# Designing a nanobody against a Halomicrobium thioredoxin

How can a binder grip a site made largely of loops, where a tryptophan and other nonpolar side chains lie among charged groups and exposed backbone? Covering nonpolar surface is usually favorable, but polar groups stripped of water need new partners. The target here is a thioredoxin family protein from Halomicrobium, and the binder is a nanobody.

Target sequence: MSVTLKDFYADWCGPCKTQDPILEELEEDWPDVDFEKVDVDEEQDVANEYQVRSLPTLVVENDDGVVERFVGVTQRDDLEEALQTAEA

Starting nanobody: QVQLQESGGGLVQAGGSLRLSCAKSGRTSSPSRWGWFRQAPGKEREFVAAIIGSGDRTNYADSVKGRFTILRDKGMNTAYLQMNSLEPEDTAVYYCAAAVDDVNGDAVELFWGQGTQVTVSS

Co-folded model of the target and the binder:
């Protein structure tokens, strides 16, 4: 399974800055996962497709579709559970 | 149930000025951030300007730097876009956006206005 974690963010989003270091550390331990950052100010069509209404929004998906969606600052343990599910 | 309403658009000659206003109603919380975006016919919506926090940080698109100024009323539900030295290429529908922090500070919620037309004639 190809696994992607999409991070919907904006430069002006305070909670997104809290989320960033969590994702940076997670990425180091999950090199086979594609960590994609989506700037909602520049990629409005993608943000609309995923119906993003709050930031940060994190979407874990694989070849079968969306596995899990998180709204707001999300801790590493919850993200890892979703990534493990997406790889299975 | 936050609502944003733009006003101040209209027709103006090249070289002229307009001030757009954006009023927020609904929730009493002041937005932590305001933004202005625009969409010209046949183009994708593009970023114009943003003001973050108490008004100490602003960002502008390169195409409007030095000509446009974003402002906000502190503690009020209004933001502004002062547009000077307008060019025909500035013709677009202008949208305001606001971000309101949630109670826990873990997220921001995004709101958009309906848009106001700005037309700059040669």
């Amino acid at each position: 399974m190809s696994v992607t974690l999409k991070d919907f963010y904006a430069d002006w989003c305070g909670p997104c800055k809290t989320q960033d270091p969590i994702l940076e550390e997670l990425e180091e331990d999950w090199p086979d996962v594609d960590f994609e950052k989506v700037d909602v100010d520049e990629e409005q069509d993608v943000a609309n497709e995923y119906q993003v209404r709050s930031l940060p929004t994190l979407v874990v998906e694989n070849d079968d579709g969306v596995v899990e969606r998180f709204v707001g600052v999300t801790q590493r343990d919850d993200l890892e559970e979703a990534l493990q599910t997406a790889e299975a | 149930q936050v609502q944003l309403q733009e006003s101040g658009g209209g027709l103006v000659q090249a070289g002229g000025s307009l001030r757009l206003s954006c009023a927020k109603s609904g929730r009493t919380s002041s937005p932590s951030r305001w933004g202005w975006f625009r969409q010209a016919p046949g183009k994708e919506r593009e970023f114009v300007a943003a003001i973050i926090g108490s008004g100490d940080r602003t960002n502008y698109a390169d195409s409007v730097k030095g000509r446009f100024t974003i402002l906000r009323d502190k503690g009020m539900n209004t933001a502004y876009l002062q547009m000077n030295s307008l060019e025909p290429e500035d013709t677009a529908v202008y949208y305001c956006a606001a971000a309101v922090d949630d109670v826990n500070g873990d997220a921001v919620e995004l709101f958009w206005g309906q848009g106001t037309q700005v037309t700059v004639s040669s």

All structures and binding effects below are computed, and however plausible, none has been measured. Numbering runs sequentially along each chain, without an antibody scheme. Residues belong to the nanobody unless assigned to the target. Each mutant is made from, and compared with, the best design so far, called the parent sequence.

## Mutant 1

Problem: What does phenylalanine in place of Glu109 do in CDR3?

Solution: It ranks far worse. Glu109 only grazes target Arg53 and Ser54, and the mutant cannot be placed reliably, so contacts leave the loss unexplained.

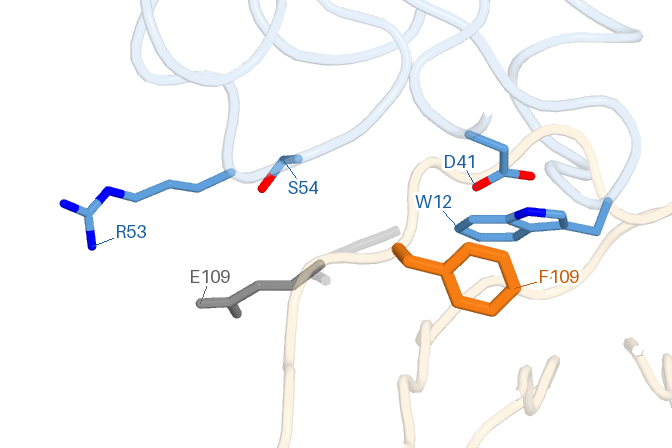
Phenylalanine (orange) in place of Glu109 (gray), overlaid on the parent pose near target Arg53 and Ser54 (blue). The close-ups each come from a single predicted structure, whose polar contacts are dashed; a bond that most other predictions lack is treated as absent in the text.

## Mutant 2

Problem: How does leucine in place of Val108, in CDR3, fare?

Solution: It is a better predicted binder and becomes the parent sequence. Both residues touch target Cys13 and Pro15 and form a backbone hydrogen bond with target Leu55. Leucine trades packing against Leu55 for target Trp12, suggesting that its longer reach suits this nonpolar patch. The gain comes despite framework Glu44 approaching the like-charged target Asp45.

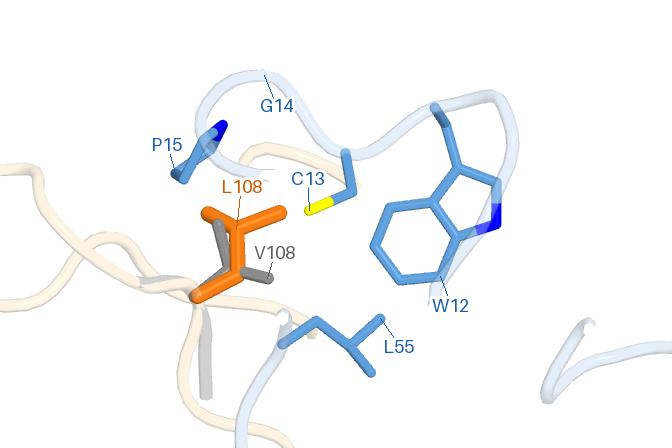
Leucine in place of Val108, with target Trp12, Cys13, Pro15 and Leu55.

## Mutant 3

Problem: What about tyrosine in place of Leu110, also in CDR3?

Solution: The predicted effect is negative. The backbone bond to target Arg53 survives, but packing shifts from target Arg53 and Leu55 to Trp12. An aliphatic side chain may fit this loop better than a bulky ring.

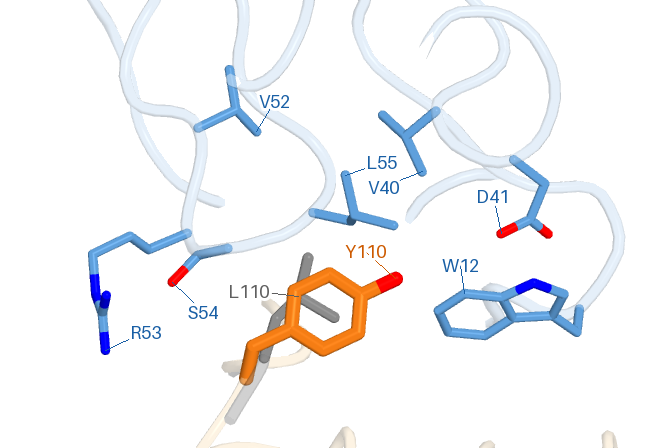
Tyrosine in place of Leu110, with target Trp12, Arg53 and Leu55.

## Mutant 4

Problem: What if CDR3 takes serine in place of Asp102, asparagine in place of Asp106, serine in place of Ala107 and isoleucine in place of Leu110?

Solution: The set ranks better and is carried forward. Asn106 keeps a backbone bond with target Val73 and adds packing there. Ile110 holds target Arg53 but loses Leu55, position 107 still touches lightly, and 102 makes no lasting contact. No single mutation can take the credit.

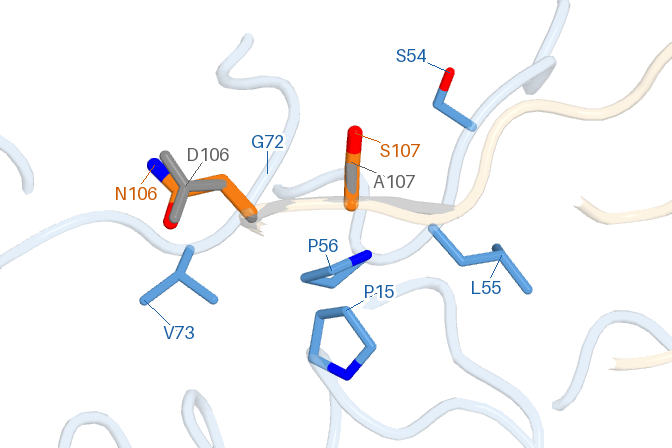
Asparagine in place of Asp106 and serine in place of Ala107, near target Gly72 and Val73.

## Mutant 5

Problem: What follows from glutamate in place of Ser29, in CDR1?

Solution: This is expected to be a much weaker binder. Neither residue steadily touches the target. A salt bridge from Arg57 to target Asp11 disappears, but the contacts offer no clear cause.

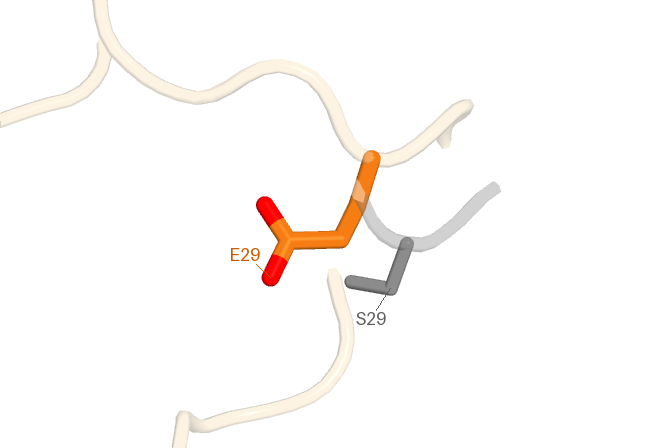
Glutamate in place of Ser29, with no target residue nearby.

## Mutant 6

Problem: How does tyrosine in place of Ile52 (CDR2) combine with valine in place of Ala99, isoleucine in place of Ser107 and proline in place of Glu109 (CDR3)?

Solution: The combination ranks far worse. In the parent sequence, Ile52 and Ala99 rest against target Trp12, so larger residues might crowd it. With no reliable model of the complex, blame cannot be assigned.

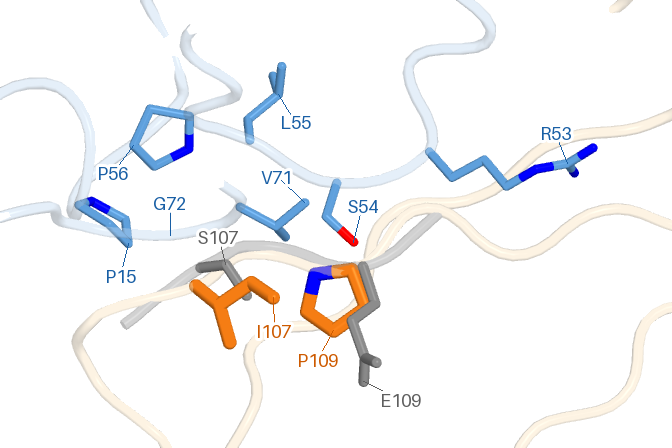
Isoleucine in place of Ser107 and proline in place of Glu109, near target Arg53, Ser54 and Leu55.

## Mutant 7

Problem: What does proline in place of Ser107 do?

Solution: The predicted effect is strongly negative. Where serine makes only glancing contact, proline presses on target Ser54, Val71 and Gly72. However, Asn106 loses its backbone bond to target Val73, and Arg57 its salt bridge. The rigid ring may distort CDR3.

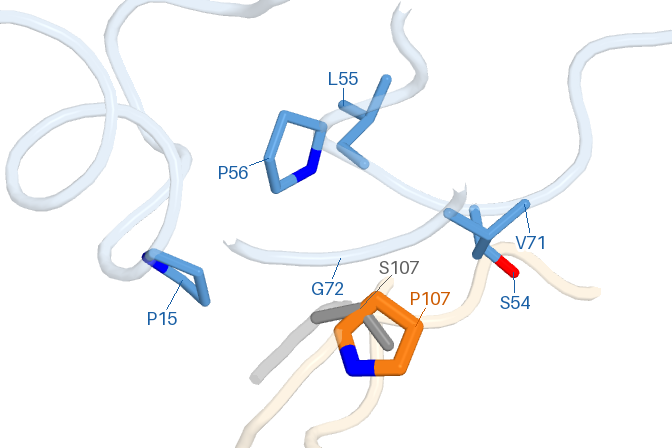
Proline in place of Ser107, with target Ser54, Val71 and Gly72.

## Mutant 8

Problem: How does tyrosine in place of Ser32, in CDR1, compare?

Solution: It is expected to be a stronger binder and is kept. Serine scarcely reaches target Trp12, whereas tyrosine lies against it and hydrogen bonds to its backbone, which probably explains the gain. Framework Phe37 and Arg45 gain contacts with target Gln44, and Glu44 with target Asp45, although the Arg57 salt bridge is lost.

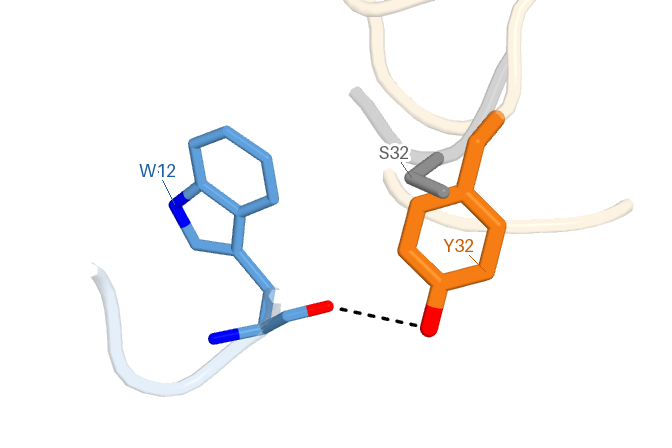
Tyrosine in place of Ser32, beside target Trp12.

## Mutant 9

Problem: And tyrosine in place of Ala99, in CDR3?

Solution: This is a poorer predicted binder. Tyrosine retains target Trp12 and adds Leu55, and the Arg57 bridge returns, but the new framework contacts with target Gln44 and Asp45 vanish. Extra bulk may nudge the nanobody out of position.

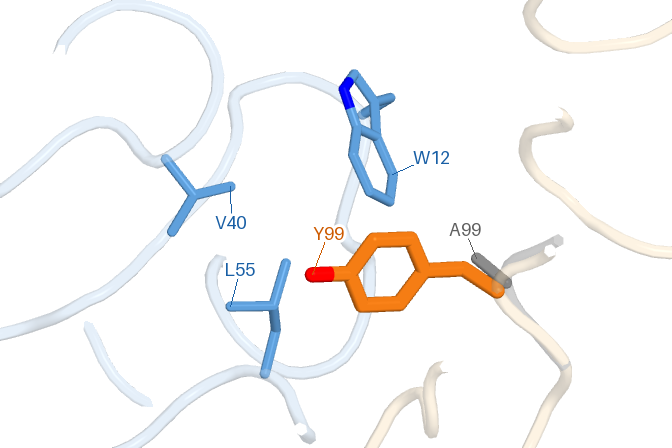
Tyrosine in place of Ala99, with target Trp12, Val40 and Leu55.

## Mutant 10

Problem: What happens with alanine in place of Leu108?

Solution: It ranks far worse. The backbone bond to target Leu55 remains, but a methyl group apparently cannot cover target Trp12, Cys13 and Pro15. Other contacts around Trp12 rearrange, and Arg33 loses a salt bridge to target Asp41.

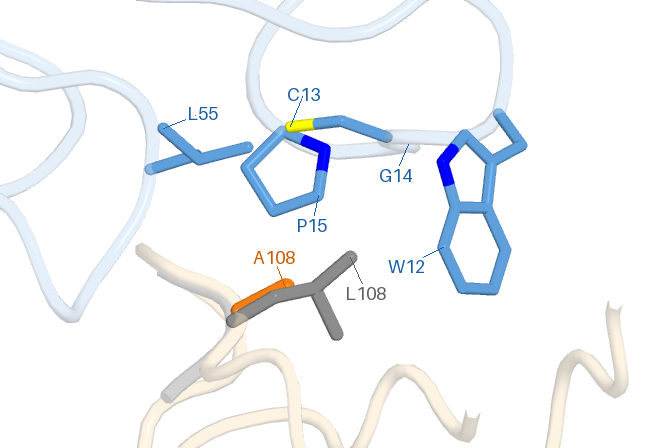
Alanine in place of Leu108, with target Trp12, Cys13 and Pro15.

## Mutant 11

Problem: What about glutamate in place of Leu108?

Solution: A much weaker binder is expected, and no dependable binding geometry emerges. Burying a carboxylate against the nonpolar patch that leucine covers is probably costly.

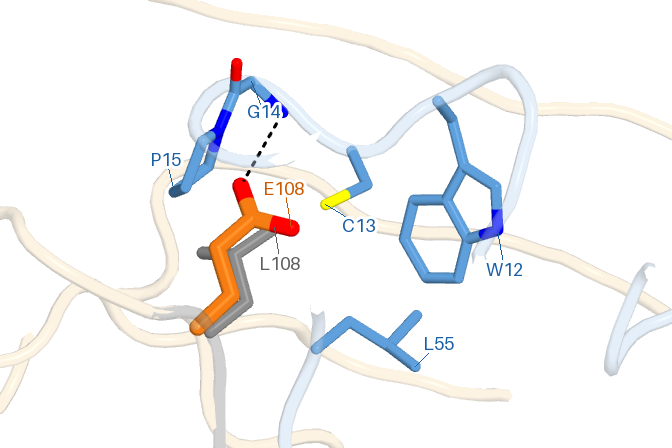
Glutamate in place of Leu108, with target Trp12, Cys13 and Pro15.

## Mutant 12

Problem: What does tyrosine in place of Asp101 do in CDR3?

Solution: The predicted effect is positive, and the mutation joins the parent sequence. Aspartate has no stable partner on the target, while tyrosine reaches target Pro15. Aromatic rings often stack well against proline, a likely source of the gain.

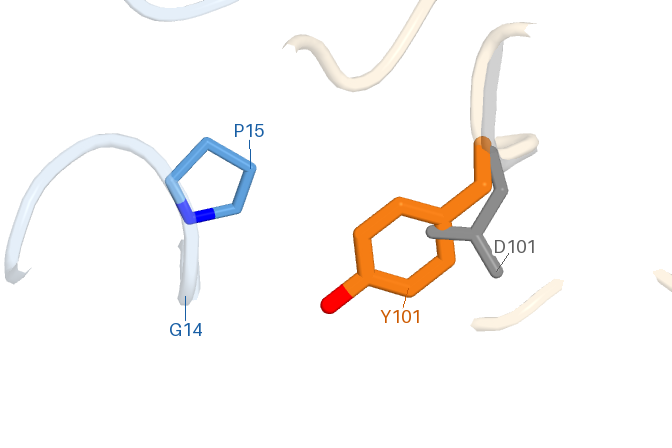
Tyrosine in place of Asp101, with target Gly14 and Pro15.

## Mutant 13

Problem: How does phenylalanine in place of Arg33, in CDR1, fare?

Solution: It ranks worse. Both side chains lie against target Trp12, but only arginine also pairs with target Asp41. Packing alone seems not to replace that salt bridge.

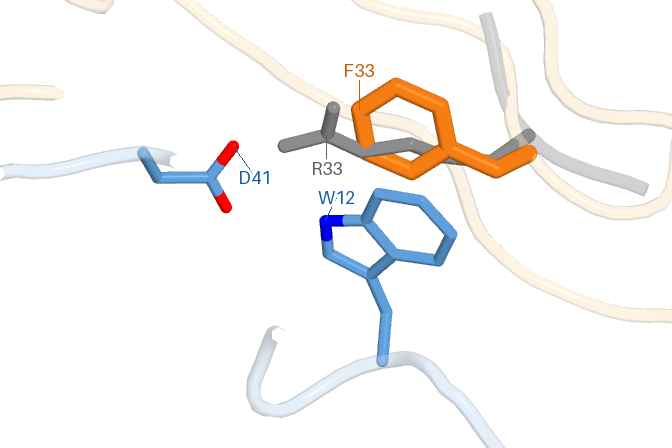
Phenylalanine in place of Arg33, with target Trp12 and Asp41.

## Mutant 14

Problem: What comes of methionine in place of Trp34 (CDR1) with leucine in place of Val100, aspartate in place of Asn104 and leucine in place of Ile110 (CDR3)?

Solution: The result is a better predicted binder, and all four are kept. Positions 34, 100 and 104 make no persistent target contact. At 110, isoleucine by now touches target Arg53 and Leu55, as does leucine. Arg45 loses its hydrogen bond to target Gln44, so the contacts do not explain the gain.

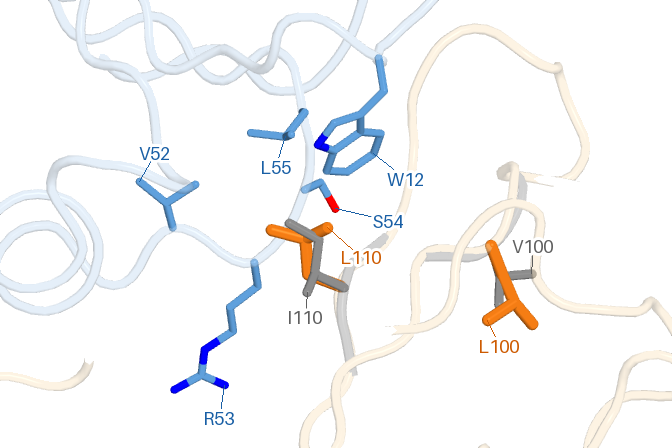
Leucine in place of both Ile110 and Val100, with target Trp12, Arg53 and Leu55.

## Mutant 15

Problem: What does aspartate in place of Arg57 do in CDR2?

Solution: It ranks about the same and is not adopted. A faint contact with target Trp12 goes, and Arg45 regains its bond to target Gln44. Tolerance of a charge reversal suggests that Arg57 contributes little here.

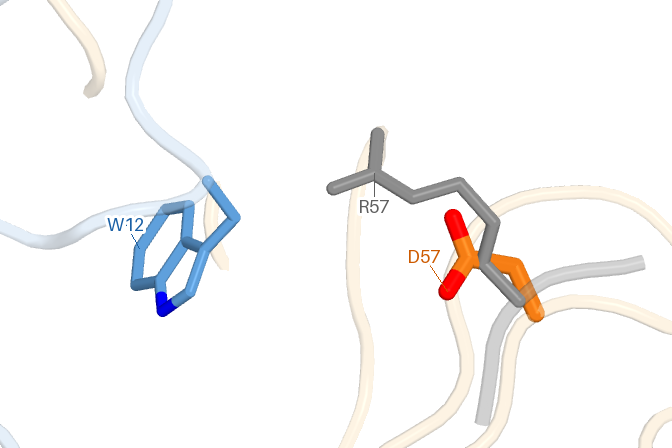
Aspartate in place of Arg57, near target Trp12.

## Mutant 16

Problem: How does methionine in place of Arg33 compare?

Solution: It is a far poorer predicted binder. Like phenylalanine, methionine touches target Trp12 but cannot form the salt bridge, again pointing to the charge. Tyr32 also lets go of target Trp12, and Trp112 of target Gln44, perhaps deepening the loss.

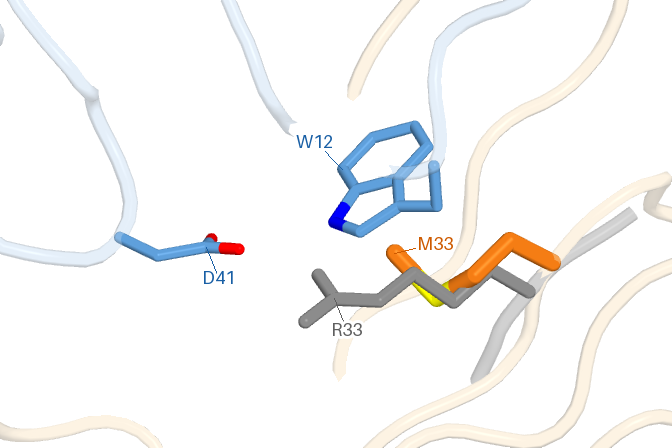
Methionine in place of Arg33, with target Trp12 and Asp41.

## Mutant 17

Problem: What follows from aspartate in place of Tyr32?

Solution: The predicted effect is negative. The short, charged side chain only brushes target Trp12, much as serine does, supporting the idea that tyrosine's broad ring is useful.

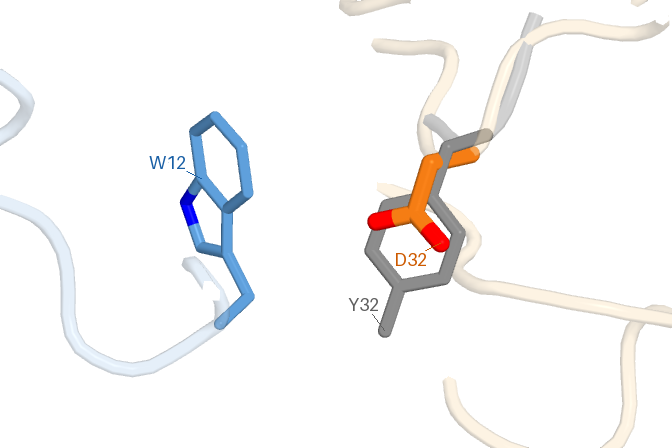
Aspartate in place of Tyr32, beside target Trp12.

## Mutant 18

Problem: What does proline in place of Glu109 do alone?

Solution: It ranks far worse. Light contacts with target Arg53 and Ser54 disappear, and the nanobody docks differently. Proline may disturb the backbone bonds on either side, but phenylalanine also fares badly here, so glutamate may have a role that contacts do not reveal.

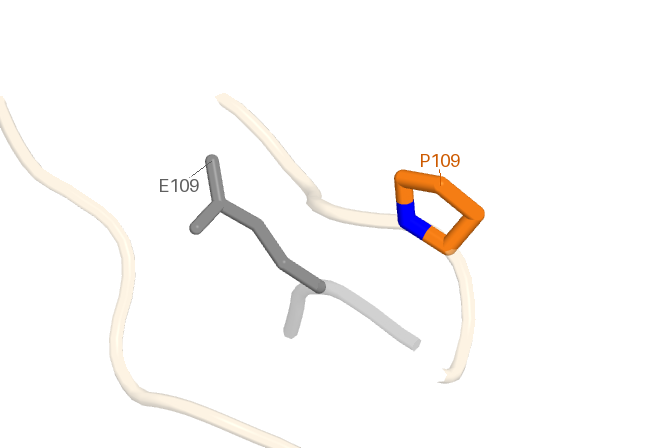
Proline in place of Glu109, with the parent overlaid on the new pose and no target residue nearby.

## Mutant 19

Problem: What results from proline in place of Tyr32, tyrosine in place of Ala99, histidine in place of Tyr101 and phenylalanine in place of Leu108?

Solution: This mutant is expected to be a much weaker binder. Pro32 and Phe108 keep the same target partners, Tyr99 adds target Leu55, and His101 hardly reaches target Pro15. Framework contacts also shift. Tyr99 is unfavorable alone in an earlier parent sequence, but its share here is unknown.

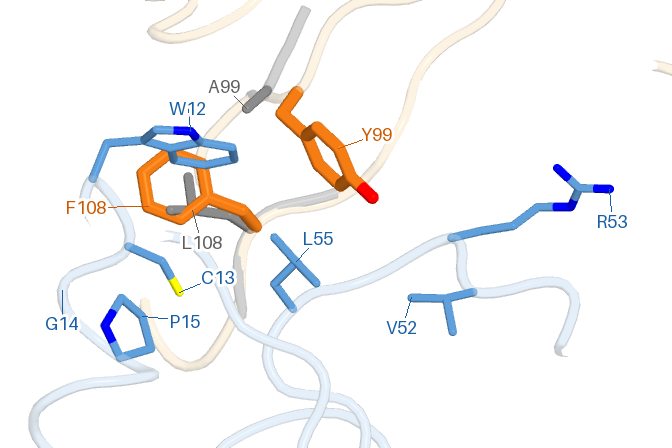
Phenylalanine in place of Leu108 and tyrosine in place of Ala99, with target Trp12, Pro15 and Leu55.

## What this target wants

The best design is mutant 14, which builds on mutants 2, 4, 8 and 12. It ranks far better than the start, and its interface is modelled with confidence.

Final nanobody: QVQLQESGGGLVQAGGSLRLSCAKSGRTSSPYRMGWFRQAPGKEREFVAAIIGSGDRTNYADSVKGRFTILRDKGMNTAYLQMNSLEPEDTAVYYCAAALYSVDGNSLELFWGQGTQVTVSS

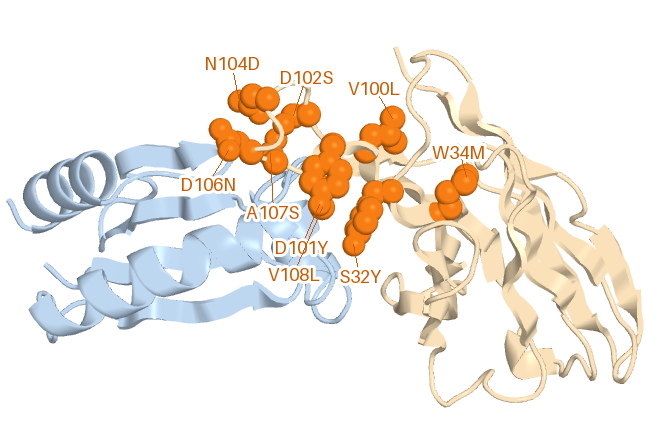
The final complex, with the target pale blue, the nanobody pale orange and side chains that differ from the start as orange spheres.

The predictions favor surrounding target Trp12 with Tyr32, Arg33, Ile52, a small Ala99 and Leu108. Position 32 does best with an aromatic ring, and 33 with arginine, which also pairs with target Asp41. Leucine at 108 covers target Cys13 and Pro15, and tyrosine at 101 adds to the packing on that proline.

They also favor backbone hydrogen bonds from positions 106, 108 and 110 to target Val73, Leu55 and Arg53, respectively, with an aliphatic side chain at 110. Framework Phe37, Arg45 and Trp112 support the interface at target Gln44.

The models argue against proline at 107, proline or phenylalanine in place of Glu109, tyrosine at 99 or 110, a tiny or acidic residue at 108, aspartate at 32, glutamate at 29, and removing the positive charge at 33.